The target is a bacterial DNA-binding response regulator.

Target sequence: MLKKEMDGLEYQNLKINPLEQTVYYFGEEIPLTNREFQLLYLLLKYQGQVFSKRQIYEQITEDGERVDYHTVEITISRIRKKLEAYSGRTDFIITIRGRGYKFRK

Starting minibinder: SDEELRQRLISLHRKYRRRLLEVAAAGAGEDSEEARRRRREAFMEILRELFRELAEALAAHGGGELSEEIIEMVIEIIESLFRIMYRLMASQ

Structure prediction before any mutation:
Amino acid sequence: MLKKEMDGLEYQNLKINPLEQTVYYFGEEIPLTNREFQLLYLLLKYQGQVFSKRQIYEQITEDGERVDYHTVEITISRIRKKLEAYSGRTDFIITIRGRGYKFRK
Amino acid sequence: SDEELRQRLISLHRKYRRRLLEVAAAGAGEDSEEARRRRREAFMEILRELFRELAEALAAHGGGELSEEIIEMVIEIIESLFRIMYRLMASQ
């Protein structure tokens, strides 16, 4: 079964349930804020595709919201810390210097 | 069955991740060589128990070839728990 054809998304034992908006690692829920979930979901849904900070910002902020682009960096950092706490890994989300972020292959 | 083994492996990761966290929490606030030694010993005991349970789960599977998915799961469990343990030890 191809990952990108599944109702839910997964990478190894990291699994996303889009209906519940929840993320699990080896069956244990990783509590994410809505912003964190939407960012992780975006990157995994288009696994391997690089998204610029601007592209990510537009996906995770509401129209008229007054936050700076550091919101993207902060959100990525929080996701990485949470994923590390459950998996021991910090390499699910890859920074592509000067271009943006992607979910690893 | 492969599904039963998969579910058991999933539960092992959850079980041992939580045990590693409990060891780290029990030693919180102590920063002595003795405390670090006790923590290392507790972590090593957790690893011994994990490997015993992994071996038992694989043996109970009936001795057939393990699927690539199962092999990858076992590797991921070991790598994940070792990295978590290392991080917890380094945060001392």

All structures here are predictions, and each verdict on binding is computed from the modelled interface rather than measured.

Trial 1 changes R to F at position 87, in the binder's third helix, where the arginine rests against target E84. Predicted binding is weaker, so the starting design remains the current lead. The phenylalanine hardly reaches E84, and an uncharged ring is probably a poorer partner for that acidic residue.

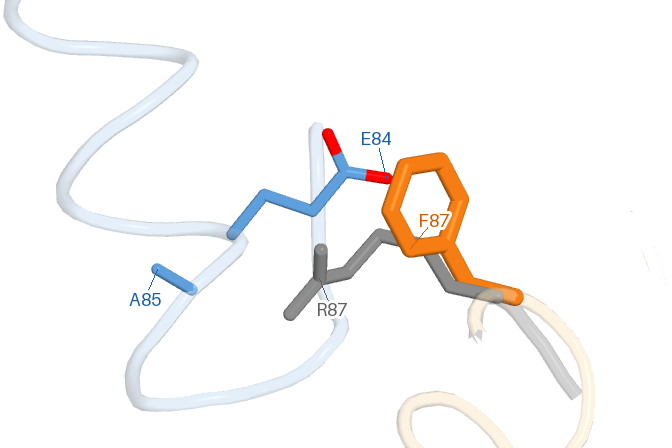
R to F at position 87 near target E84 and A85, with the old side chain gray, the new one orange and target residues blue. The close-ups each come from a single predicted structure, whose polar contacts are dashed; the text follows the consensus of the predictions, so the two can differ.

Trial 2 combines L to K at position 9 with E to Q at position 76. Binder L9, in the first helix, grazes target F26, while E76, in the third, contacts target Q12 and F26 and hydrogen-bonds to N13 and Y25. The pair is predicted to be very damaging. K9 gains a hydrogen bond to target N13, but Q76 loses both of the glutamate's, and binder S80 switches its bond from target S87 to Y25. Losing E76 is a plausible cause, though this trial cannot separate the changes.

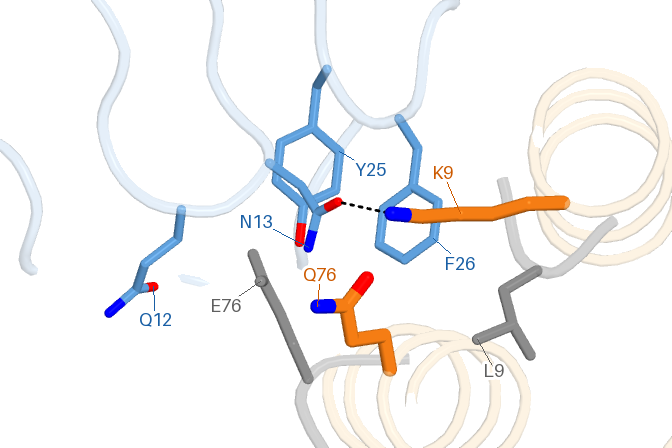
E to Q at position 76 and L to K at position 9, with target Q12, N13, Y25 and F26.

Trial 3 makes two first-helix changes, I to N at position 10 and R to H at position 18. I10 lies against target F26, and R18 forms a salt bridge with target E28. The pair is expected to help, and both changes enter the current lead. N10 still touches F26, and H18 hydrogen-bonds to E28. These similar contacts do not explain the gain, and neither change can be credited alone.

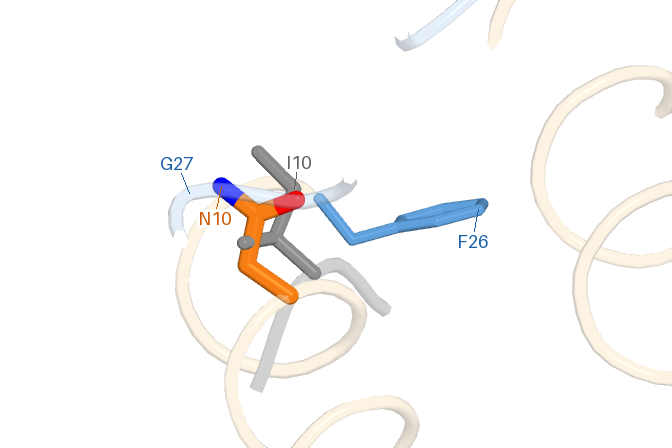
I to N at position 10, beside target F26 and G27.

Trial 4 tries R to F at position 87 on the current lead, where the arginine makes a salt bridge with target E84 and a hydrogen bond to the backbone of G88. The change is predicted to diminish binding and is dropped. The ring touches E84 but can form neither polar link, which may account for the loss.

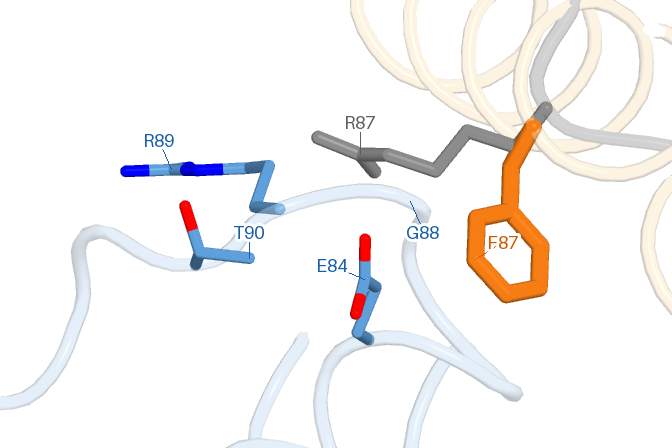
R to F at position 87, with target E84, G88, R89 and T90.

Trial 5 pairs N to R at position 10 with R to L at position 17. N10 touches target F26, while R17 forms a salt bridge with target E28, hydrogen-bonds to the backbone of A85 and leans on Y86. Predicted binding is much weaker, and the binder cannot be placed reliably. Leucine cannot supply R17's polar links, although the arginine at position 10 may also contribute.

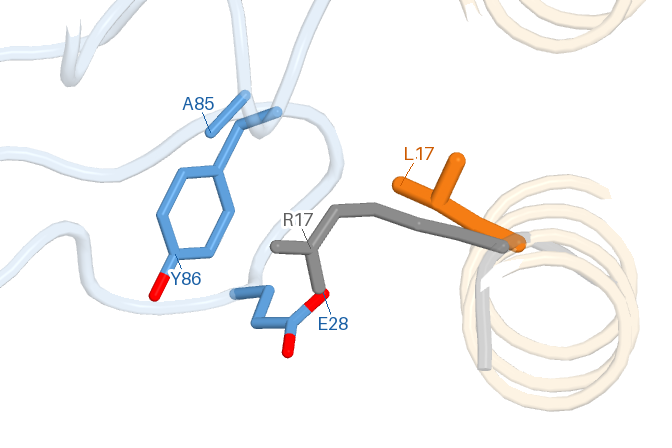
R to L at position 17, overlaid on the current lead's pose, with target E28, A85 and Y86.

Trial 6 changes R to D at position 83. This third-helix arginine lies against target G88 and R89, close to the latter's positive charge. The change is expected to hurt badly, and the binder's position becomes uncertain. An acid might seem a natural partner for R89, but aspartate may be too short to replace the arginine's packing.

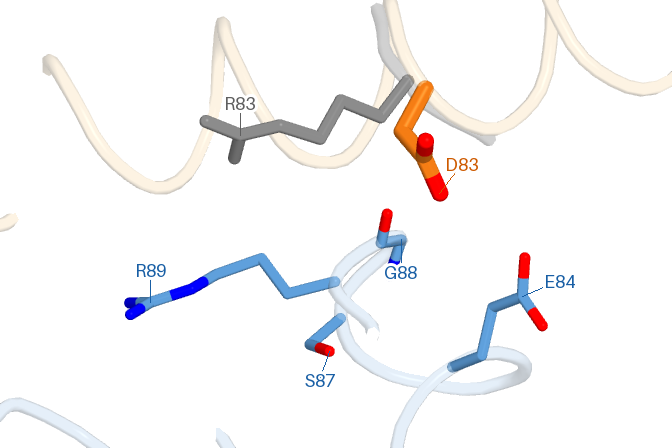
R to D at position 83, overlaid on the current lead's pose, with target E84, S87, G88 and R89.

Trial 7 changes R to Y at position 14, where the arginine rests on target E28. This is predicted to be highly damaging. Tyrosine still touches E28, so the contacts offer no clear explanation, though a bulky, rigid ring may fit poorly here.

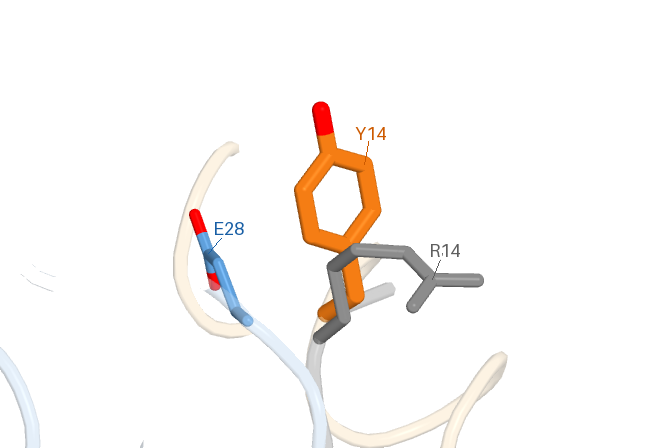
R to Y at position 14, beside target E28.

Trial 8 combines H to R at position 18 with I to Y at position 84. Binder H18 hydrogen-bonds to target E28, and binder I84 sits against target S87. Predicted binding is far weaker, with no dependable bound arrangement. Because the starting design accommodates R18, crowding by the tyrosine is the likelier cause, but it is not tested alone.

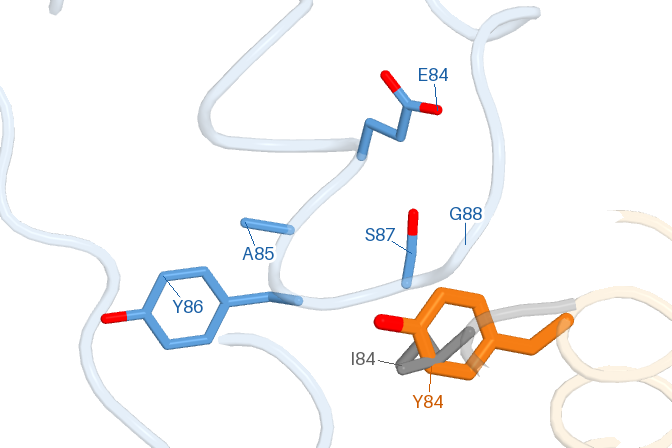
I to Y at position 84, with target residues E84 through G88.

Trial 9 changes N to H at position 10, where the asparagine contacts target F26. The change is predicted to be tolerated, without a gain, so N10 stays. Histidine touches both F26 and neighbouring G27, suggesting that there is room here but little reward for filling it.

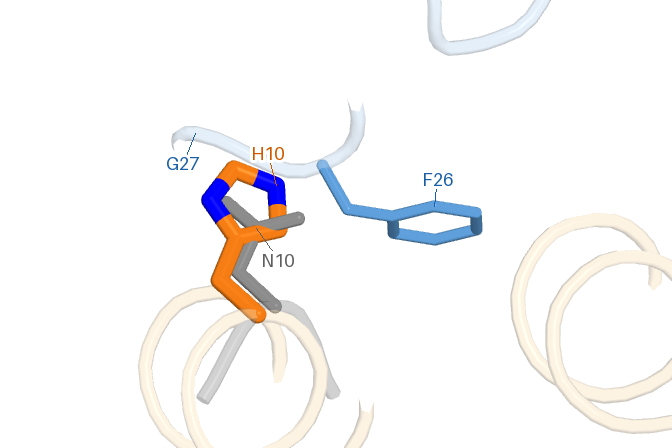
N to H at position 10, with target F26 and G27.

Trial 10 joins R to M at position 14 with R to K at position 83. The first arginine touches target E28, and the second target G88 and R89. Together the changes are predicted to diminish binding sharply. The model settles on no trustworthy placement, so contacts cannot show whether one change or the combination is responsible.

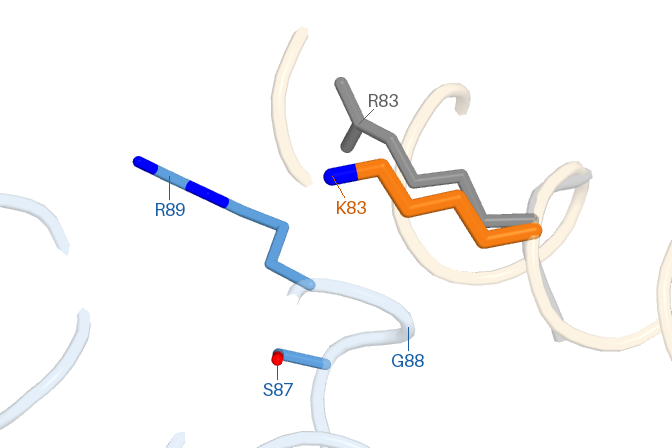
R to K at position 83, overlaid on the current lead's pose, with target S87, G88 and R89.

Trial 11 changes E to M at position 76, where the glutamate hydrogen-bonds to target N13 and Y25 and touches F26. This is expected to hurt greatly, and no reliable complex emerges. Methionine has comparable reach but no carboxylate, which suggests that this site depends on hydrogen bonding as well as packing.

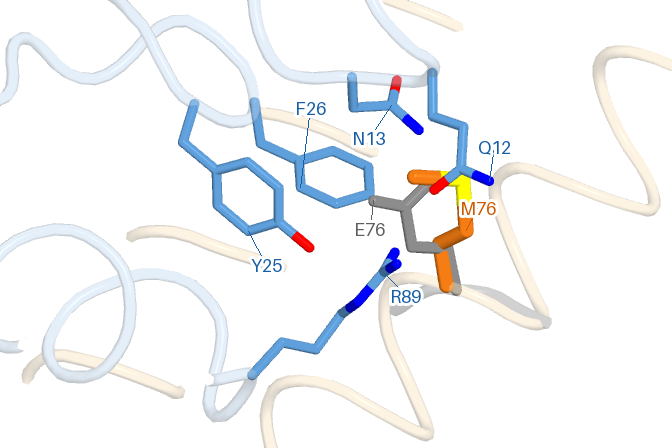
E to M at position 76, overlaid on the current lead's pose, with target N13, Y25 and F26.

Trial 12 changes I to L at position 77, a third-helix residue lying against target F26. It is predicted to be advantageous, and L77 joins N10 and H18 in the current lead. Leucine touches the same ring. Its branch point, farther from the backbone, may give a snugger fit or suit the helix better.

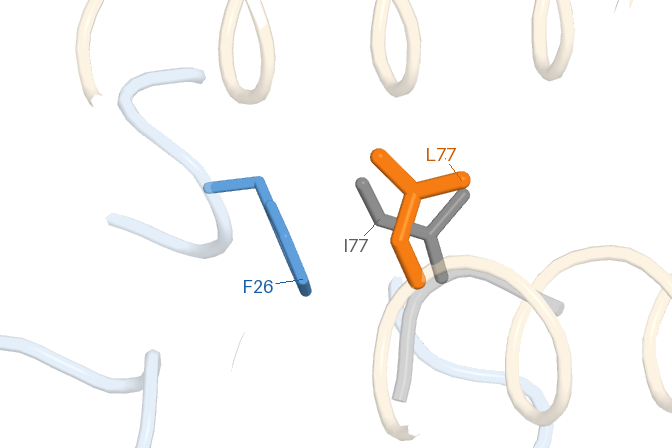
I to L at position 77, beside target F26.

Trial 13 changes R to A at position 14, shortening the side chain that rests on target E28. Predicted binding is about the same, and R14 is retained. Alanine only brushes E28, so the arginine's contact seems dispensable. The earlier tyrosine result therefore probably reflects the added ring more than the lost charge.

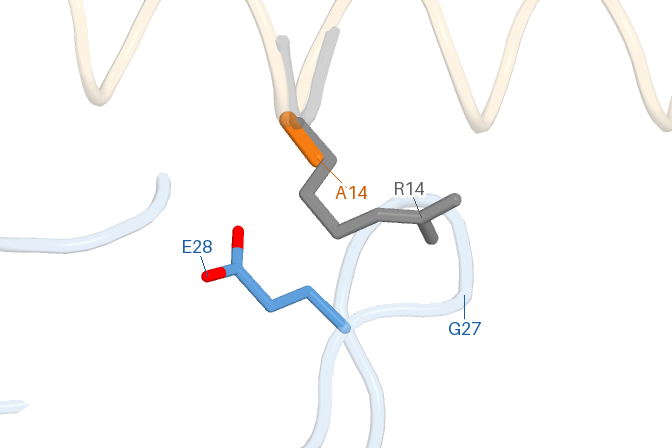
R to A at position 14, with target G27 and E28.

Trial 14 changes E to K at position 76. In the current lead, the glutamate hydrogen-bonds to target Y25 and to both the side chain and backbone of N13. The change is predicted to be damaging. Lysine keeps contact with target F26 but loses those bonds and brings a positive charge near target R89, and both effects probably count against it.

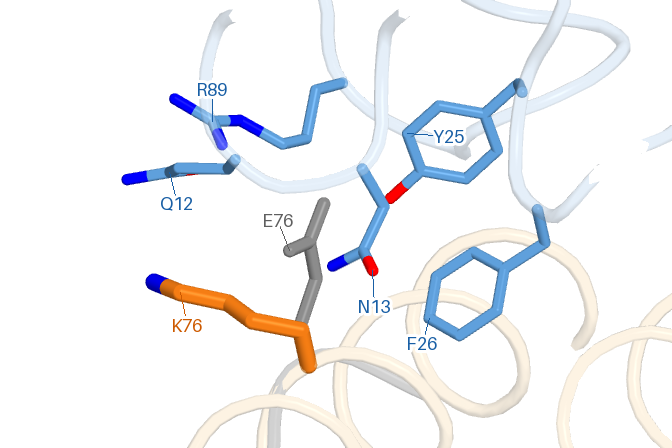
E to K at position 76, with target Q12, N13, Y25, F26 and R89.

Trial 15 changes E to D at position 72, a third-helix site with no consistent target contact. The predicted effect is neutral, and the current lead stands. Aspartate makes no lasting contact either and keeps the charge, so the interface probably feels little difference.

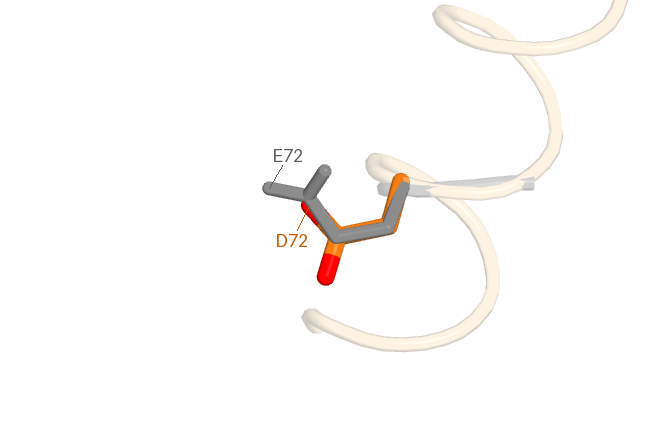
E to D at position 72, with no target residue near enough to draw.

Trial 16 combines A to E at position 59 with R to F at position 87. A59, in the second helix, has no regular partner on the target, while R87 forms a salt bridge with target E84. The pair is predicted to be tolerated but is not carried forward. E59 makes no persistent contact, and F87 only skims E84. The contacts do not explain why phenylalanine fares better than before, and either E59 or the L77 now present could be compensating.

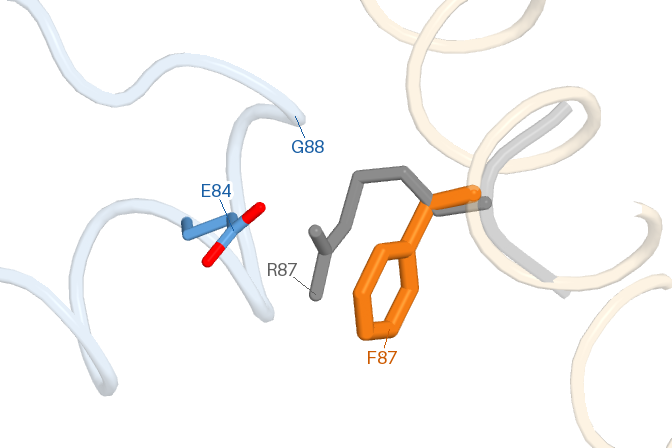
R to F at position 87, with target E84 and G88.

Trial 17 changes R to K at position 83, where the arginine lies against target G88 and R89. Predicted binding is essentially unchanged, so R83 stays. Lysine still touches G88 and sits near R89's charge, suggesting that a long, basic side chain serves where aspartate does not. This casts suspicion on the methionine in trial 10, or on that pairing, although that trial used an earlier lead.

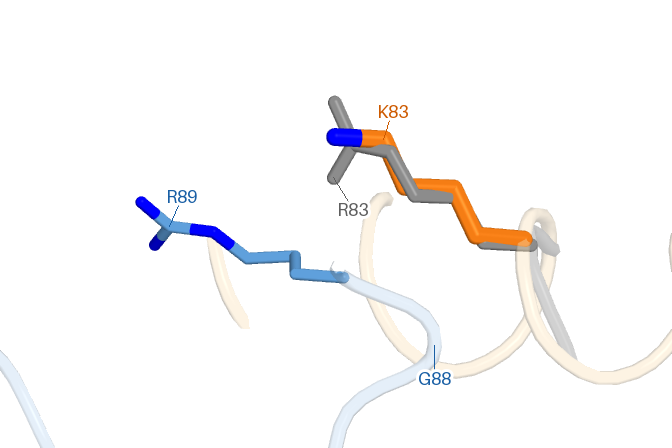
R to K at position 83, with target G88 and R89.

The best design overall carries I to N at position 10, R to H at position 18 and I to L at position 77, and its predicted binding is stronger than the starting design's.

Final sequence: SDEELRQRLNSLHRKYRHRLLEVAAAGAGEDSEEARRRRREAFMEILRELFRELAEALAAHGGGELSEEIIEMVIELIESLFRIMYRLMASQ

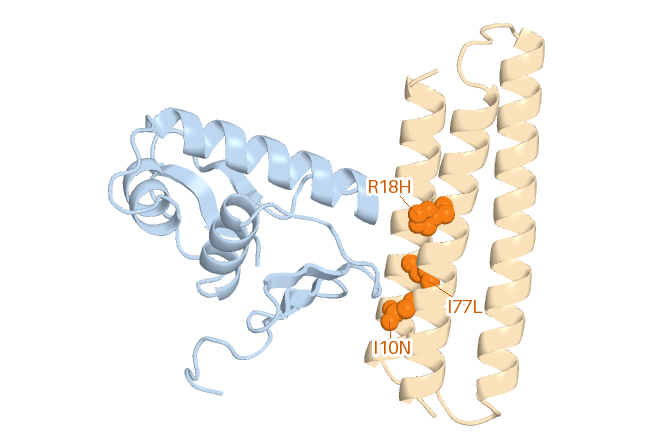
The final complex, with the target pale blue, the binder pale orange and side chains that differ from the start as orange spheres.

The predictions favor a binder whose first and third helices gather around target F26 and make polar links on either side of it. The clearest preference is for glutamate at binder position 76, hydrogen-bonding to target N13 and Y25. Leucine is preferred to isoleucine at position 77 against F26, a ring also contacted by binder N10, H13 and M73. Binder R17 and H18 engage target E28, although H18 is supported only together with N10, and R17 is never changed alone.

Along the target's stretch from E84 to R89, the predictions favor a long, basic side chain at binder position 83 and, more tentatively, isoleucine at 84 and arginine at 87. There is some freedom for histidine at 10, alanine at 14 and aspartate at 72. They argue against methionine or lysine at 76, aspartate at 83 and tyrosine at 14, and suggest caution with aromatic rings at 84 and 87.